Designing an antibody Fv against a cyclic nucleotide-binding domain

The target is a cyclic nucleotide-binding domain-containing protein from Chloroflexota.

Target sequence: MLITVELVMLLKTVSIFAETPEDLLAEVAGLLEEEDVAAGTPIIRKGEHGDCMYIIASGEVRVHDGEHTITYLGERDVVGEMALLDAEPRNADVTASQDSVLLKLNQEAFYELLSRHPEVTRGILKVLARRLRAMTQHAD

Starting Fv, with heavy (H:) and light (L:) chains each numbered sequentially: VH: QVQLQQPGTDLVKPGASVKLSCKASGYLFSFHFMHWVKQRPGQGLEWIGNIRPLDDKTNQNEKFKNKATLTVDKSSSTAYMHLSSLTSEDSAVYYCAIKYSRNSYWGQGTTLTVSS VL: DIVMTQSQKFMSTSVGDRVSVTCKASQNIGNNLAWYQQKPGQSPKALIYSASNRLSGVPDRFTGSGSGTDFTLTISDVQSEDLTEYFCEQGNWNSVTFGGGTKLEIK

Computed backbone of the complex, before any changes:
């Protein structure tokens, strides 16, 4: 756990965790799987069912549809945050554009944590409710 | 903000060893390779190698394999480079640097003088 | 090992001119190339990443181009503060190499 503080700091950048108690973010950090990915490595393929989220700890990924680049994501950016809550087909390809360290959070392991800590679930619901209110204001 | 702090100068005798330091702040130290670069007066930049504090993974220029040893102290967010068997050819400015997102951040460099 | 060659060590130019600094890789590196500026007594400063993308705060007069093995940094409307040294760099986390540098001098 030498790097737990840094992992918690990264998890705080994930918007669904904005209302999650810090000591419980340390438990979420224990579920993160570190992956070294070489530049050019496919990470996510469009059309596959997504059941995990990635945090980019270092490096860069390209979000694309075939050859068309949609955007680039770098350090502290998150891919697939909603896949933790509801599995859905991936709507874009994601490929490492530089050698990268990714932190993977699997939905199944995360739901096991939520079953033990309903406070995390309540924090996520609070964030989602806030997002819904913000969307209603813009629609008006 | 990202900052890499290096001592400005160091003076050593030929044949000795020296340990150069680079104290980092303003970013997640464990996840970024710390690079070391040599620049002799009036000459270009030579990459020495790097180290990732997360797991001490290192990559090193073959030219420096027997000259430089890279280490980190995660508790103080400090990277070190140990240079051995010093000669006048080791007199140079030594930089630490990281690549952070799309940019690079450099220390101000340590000027090492090996007395002739 | 990838060798980065900047064939001209010195280039003469004048304020207001357009100048091009070249860099050649010994093998195809795609667009994995950065350009740096270094003023005397200072550490290098990044200007361009991925061959052609200008970093924030870098003046529009700096333009990177090229891919594969041949790369160019072009400075349009040269200013007096641009009369300094430029390096290209390629590398991933496993290996990094620099060009030998090109110093821009007043004509």
């Amino acid at each position: 756990m030498l790097i737990t503080v840094e992992l918690v700091m990264l998890l705080k950048t994930v918007s669904i965790f904005a209302e999650t108690p810090e000591d419980l973010l340390a438990e979420v950090a224990g579920l993160l799987e570190e992956e070294d990915v070489a530049a050019g490595t496919p990470i996510i393929r469009k059309g596959e069912h997504g059941d995990c989220m990635y945090i980019i700890a270092s490096g860069e990924v390209r979000v694309h549809d075939g050859e068309h680049t949609i955007t680039y994501l770098g350090e502290r950016d998150v891919v697939g945050e909603m896949a933790l809550l509801d599995a859905e087909p991936r709507n874009a390809d994601v490929t490492a554009s530089q050698d990268s360290v990714l932190l993977k959070l699997n939905q199944e392991a995360f739901y096991e944590l939520l079953s033990r800590h309903p406070e995390v679930t309540r924090g996520i619901l609070k964030v989602l409710a806030r997002r819904l209110r913000a969307m209603t204001q813009h629609a008006d | 903000q990202v900052q890499l702090q290096q001592p400005g100068t160091d003076l050593v005798k030929p044949g000795a060893s020296v340990k150069l330091s680079c104290k980092a702040s303003g970013y997640l130290f464990s996840f970024h390779f710390m690079h070391w670069v040599k620049q002799r007066p009036g000459q270009g930049l030579e990459w020495i190698g790097n180290i990732r504090p997360l797991d001490d993974k290192t990559n090193q220029n073959e030219k420096f394999k027997n000259k430089a040893t890279l280490t980190v102290d995660k508790s103080s967010s400090t990277a070190y480079m140990h240079l051995s068997s010093l000669t006048s050819e080791d007199s140079a400015v030594y930089y630490c640097a990281i690549k952070y997102s799309r940019n690079s951040y450099w220390g101000q460099g340590t000027t090492l003088t090996v007395s002739s | 090992d990838i060798v980065m060659t900047q064939s001209q060590k010195f280039m003469s130019t004048s304020v207001g001119d357009r100048v091009s600094v070249t860099c050649k890789a010994s093998q195809n590196i795609g667009n994995n190339l950065a350009w740096y500026q270094q003023k005397p007594g200072q550490s290098p400063k990044a200007l361009i990443y991925s061959a052609s993308n200008r970093l924030s705060g870098v003046p529009d007069r700096f333009t990177g181009s090229g891919s594969g093995t041949d790369f160019t940094l072009t400075i349009s409307d040269v200013q007096s503060e641009d009369l300094t040294e430029y390096f290209c760099e390629q590398g991933n986390w496993n290996s990094v190499t620099f060009g030998g540098g090109t110093k821009l001098e007043i004509k």

Every structure, gain, loss and neutral effect below is a computational estimate, not a measurement.

Is it true that the H:F31Y/H:R52Y mutant binds more poorly than the starting sequence?

Prediction: Yes, far more poorly. H:F31 in CDR-H1 lies against target I3, L7, L10, A57 and L103, while H:R52 in CDR-H2 forms a salt bridge with target D36. The mutant cannot be placed reliably. A hydroxyl among hydrophobic residues and a lost charge pair could both contribute.

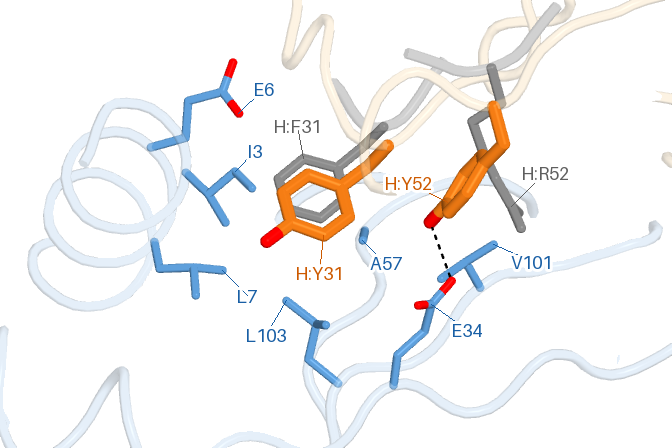
H:F31Y/H:R52Y near target I3, L7, E34 and L103, with old side chains gray, new ones orange and target residues blue. Throughout, dashed lines are the polar contacts of just the one model drawn; some don't hold up in repeat predictions, and the text doesn't count them.

Is H:F31I/H:Y100W a stronger binder than the parent sequence?

Prediction: No, much weaker, with no dependable bound structure. Branched isoleucine may cover the hydrophobic patch less well than a flat ring. H:Y100 in CDR-H3 only grazes target E75, and there may be no room for tryptophan.

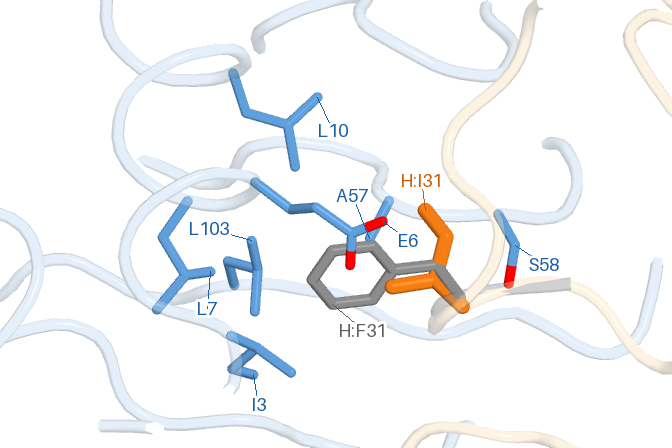
H:F31I overlaid on the parent pose, near target I3, L7, L10 and L103.

What is the verdict on H:F31K/H:S101F?

Prediction: Highly detrimental, and the binding position becomes uncertain. Lysine brings a charge to the nonpolar patch, which is probably costly. Phenylalanine also adds bulk in CDR-H3, where H:S101 just brushes target Q98.

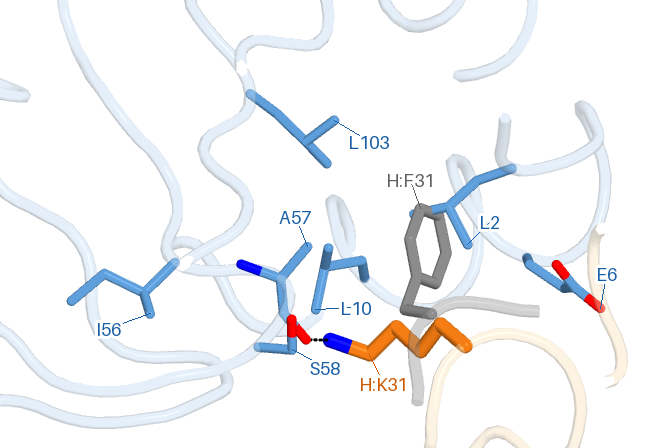
H:F31K near target E6, L10, A57 and L103.

With H:R52Y/H:S101N, is binding tightened or loosened?

Prediction: Greatly loosened, with no trustworthy complex even though H:F31 is intact. Neutral tyrosine cannot reproduce the salt bridge to target D36, a plausible cause, although asparagine at H:101 may share the blame.

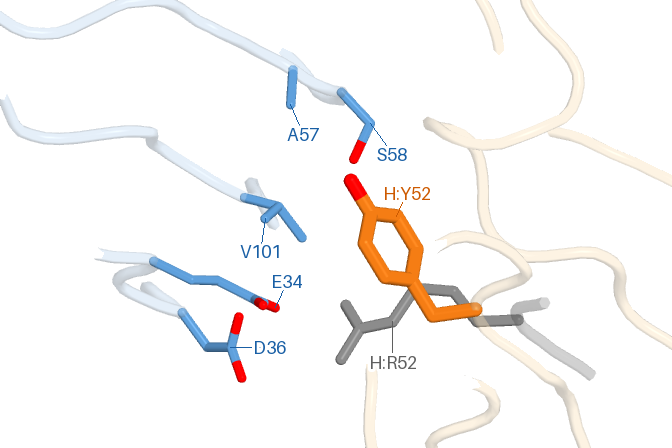
H:R52Y near target E34, D36 and V101.

How does affinity change with H:L54F/H:R102K?

Prediction: It falls, and the mutant's placement is unclear. In the parent, H:L54 in CDR-H2 rests on target I3 and E34, and H:R102 in CDR-H3 pairs with target E60 while lying against Y72. Phenylalanine may crowd the first site, and lysine keeps the charge but lacks arginine's flat head for the second.

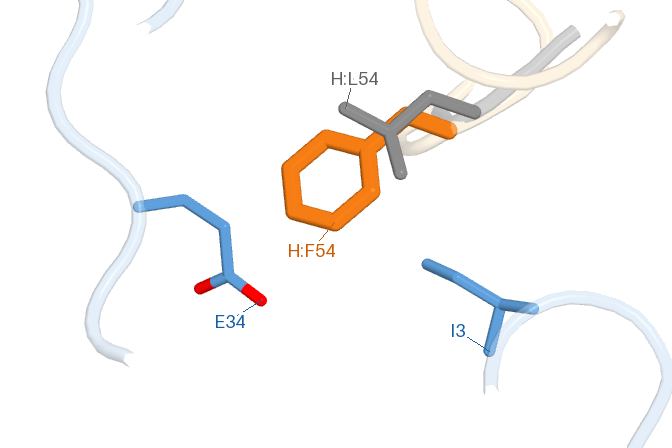
H:L54F beside target I3 and E34.

Would a colleague be right to expect H:L28F/H:F31S to improve on the parent sequence?

Prediction: No, binding is far weaker, and no convincing arrangement emerges. H:L28 in CDR-H1 normally touches E6 and L10 on the target helix. Enlarging it evidently cannot rescue a mutant whose small, polar serine probably leaves the neighboring hydrophobic patch uncovered.

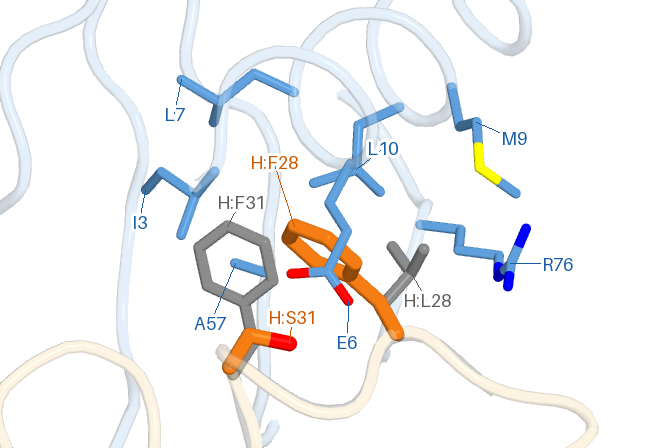
H:L28F/H:F31S overlaid on the parent pose, near target I3, E6, L7 and L10.

Does L:N53R/L:N92D bind more strongly than the parent sequence?

Prediction: Yes, more strongly. L:N53 in CDR-L2 has no lasting contact, whereas the longer, positive arginine forms a salt bridge with target E60 and lies against Y72. In CDR-L3, L:N92 touches target D99, and aspartate puts a like charge beside it, while L:W93 gains contact with target S100 and V101. The arginine seems the likelier benefit, but neither replacement is tested alone. Both enter the parent sequence.

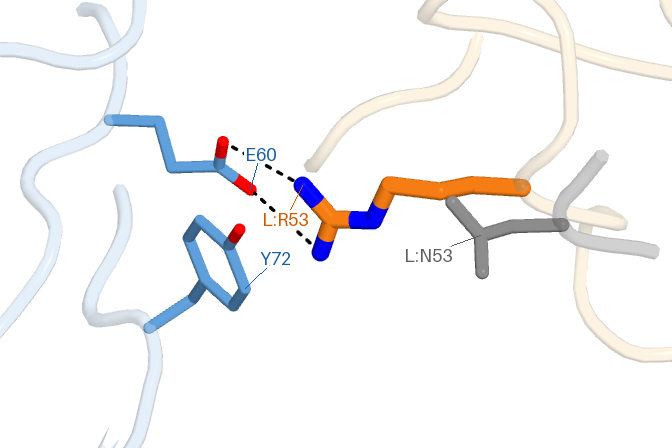
L:N53R beside target E60 and Y72.

What is the verdict on H:H32Y?

Prediction: Strongly detrimental. Like histidine, tyrosine at this CDR-H1 position touches target S58 and E75. It even adds a hydrogen bond to E75, which H:L28 now also reaches. However, backbone hydrogen bonds from H:S30 to target E6 and from H:S101 to target E75 disappear, suggesting that the larger ring displaces its neighbors.

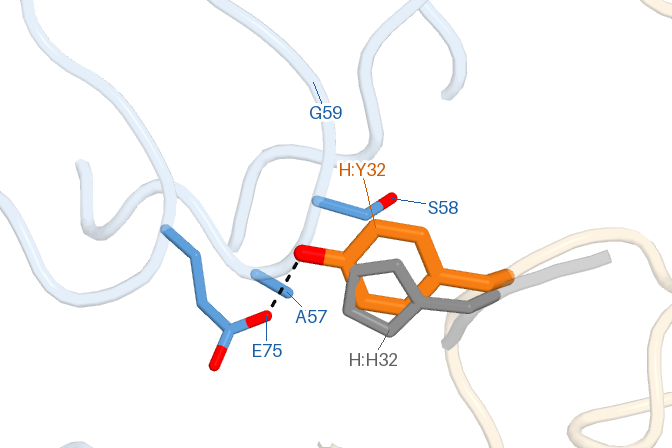
H:H32Y near target S58, G59 and E75.

Does H:S30H/L:Y49R tighten or loosen binding?

Prediction: It tightens it. Histidine in CDR-H1 keeps serine's hydrogen bonding to target E6, and its ring adds packing against I3 and E6. Framework residues H:K74 and H:S75 gain backbone hydrogen bonds with target M1, and H:S101 now touches target E60. Framework position L:49 stays marginal, trading a faint contact with target E60 for one with Q98. The contacts point toward histidine, without isolating it, and both replacements are kept.

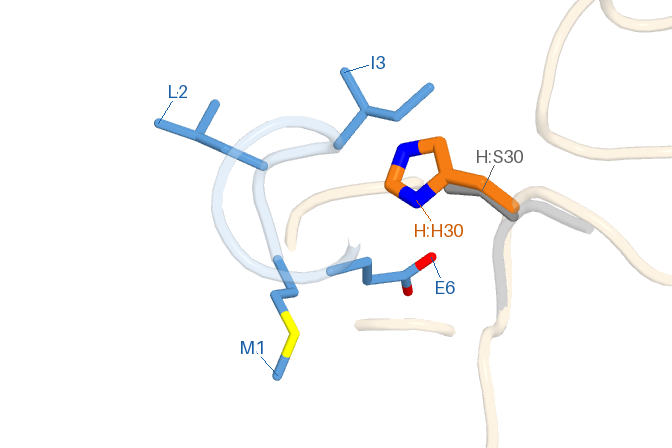
H:S30H near target M1, I3 and E6.

What happens to affinity with H:L28F/L:D92E?

Prediction: It holds about steady. Phenylalanine retains leucine's contacts with target E6 and L10 and adds M9 and R76. Glutamate reaches target Q98 and D99 but keeps a negative charge near D99. The extra contact brings no clear net gain, so the parent stays unchanged.

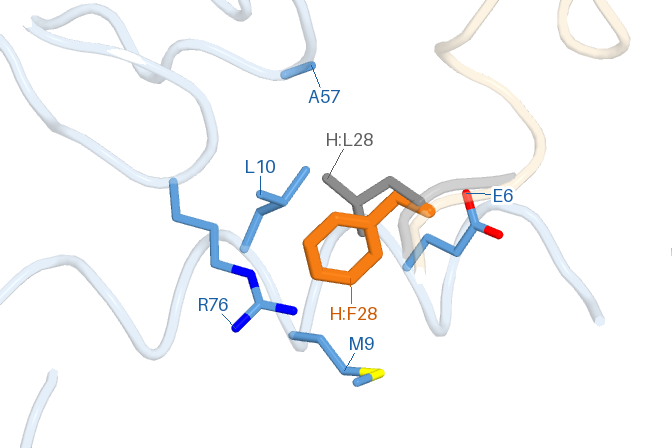
H:L28F near target E6, M9, L10 and R76.

Is it true that H:Y27R/H:L54V binds less well than the parent sequence?

Prediction: Yes, much less well, with no reliable docking position. H:Y27 in CDR-H1 only skims target E6 and R76, so arginine might be repelled by R76 or disturb the loop's shape. Valine may be too short to keep H:L54's contact with target E34. The contacts cannot settle the cause.

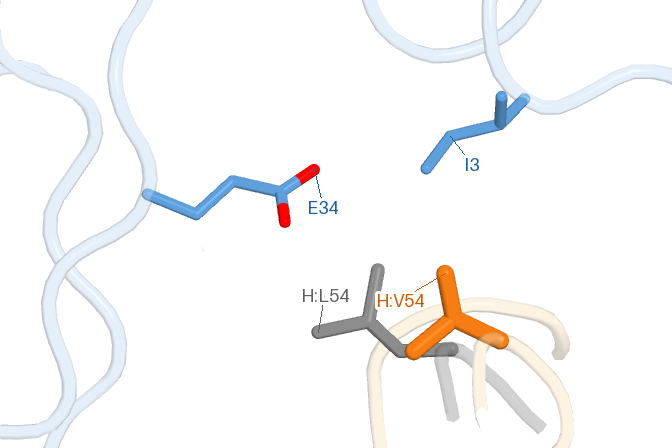
H:L54V overlaid on the parent pose, beside target I3 and E34.

Is H:S101G a stronger binder than the parent sequence?

Prediction: No, weaker. By now H:S101 touches target E60 and hydrogen-bonds to E75 through both backbone and side chain. Glycine loses these contacts and merely grazes target Q98. H:R102 regains a salt bridge with target E60, but that apparently cannot make up for the small polar anchor.

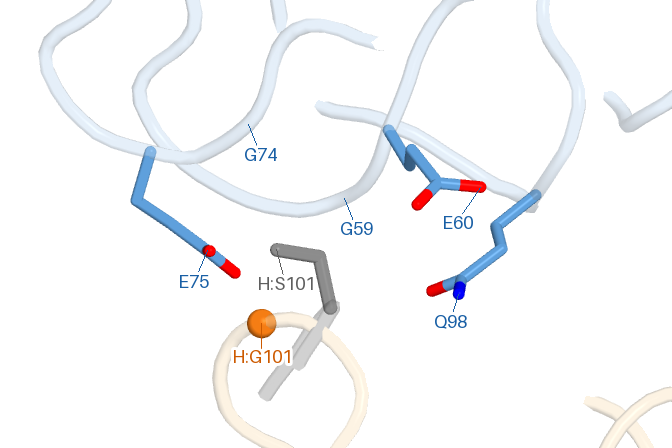
H:S101G near target E60, E75 and Q98.

What is the verdict on H:L28R/H:F31L?

Prediction: Very detrimental, leaving the complex ill-defined. Leucine at H:31 is still hydrophobic but may not span target I3, L7, A57 and L103 as the ring does. Arginine at H:28 could pair with target E6, but also puts a charge beside nonpolar L10. Either replacement may be responsible.

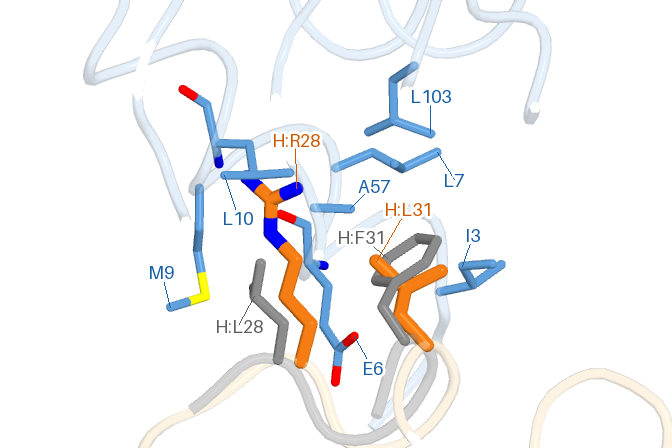
H:L28R/H:F31L overlaid on the parent pose, near target E6, L7, L10 and L103.

With H:Y100G, is binding tightened or loosened?

Prediction: Tightened. Tyrosine rests on target E75, while glycine only brushes Q98. H:L28 now reaches target E75 and R76, and H:H30 hydrogen-bonds to the backbone of target M1. H:S101 gives up its contact with target E60 and its earlier bonds to E75, bonding instead to the backbone of G59 and E75. Removing the ring probably lets the loops settle closer. The replacement is kept.

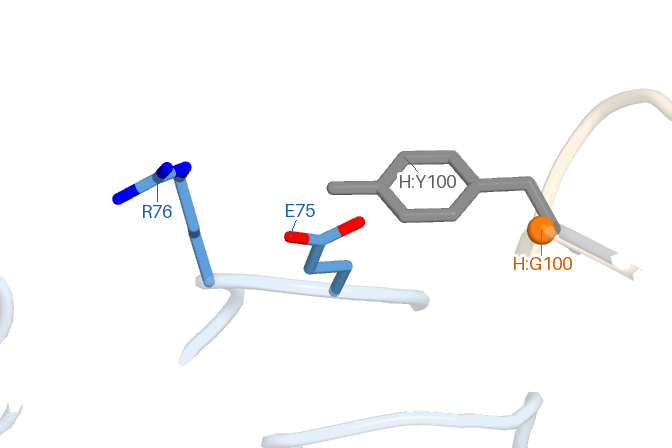
H:Y100G near target E75 and R76.

The best design carries H:S30H/H:Y100G/L:Y49R/L:N53R/L:N92D and is predicted to bind far better than the start, with a confidently modelled interface.

Final sequence: VH: QVQLQQPGTDLVKPGASVKLSCKASGYLFHFHFMHWVKQRPGQGLEWIGNIRPLDDKTNQNEKFKNKATLTVDKSSSTAYMHLSSLTSEDSAVYYCAIKGSRNSYWGQGTTLTVSS VL: DIVMTQSQKFMSTSVGDRVSVTCKASQNIGNNLAWYQQKPGQSPKALIRSASRRLSGVPDRFTGSGSGTDFTLTISDVQSEDLTEYFCEQGDWNSVTFGGGTKLEIK

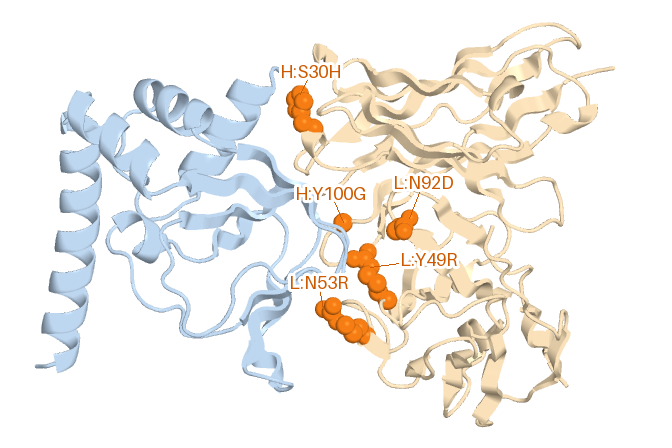
The final complex, with the target pale blue, the binder pale orange and the changed side chains as orange spheres.

What does this target want from a binder?

The predictions favor CDR-H1 as the core: phenylalanine at H:31 on the hydrophobic patch around target I3, L7, A57 and L103, a nonpolar side chain at H:28, and histidines at H:30 and H:32. Around it, they favor arginines at H:52, H:102 and L:53 facing target D36, D77 and E60, leucine at H:54, and tryptophan at L:93 against target D99 to V101. CDR-H3 does best with glycine at H:100 and a hydrogen-bonding serine at H:101.

They argue directly against tyrosine at H:32 and glycine at H:101. Every mutant altering H:F31, H:R52 or H:L54 also fares worse, though always with a second replacement present. Added contacts seem to help only when the rest of the interface can accommodate them.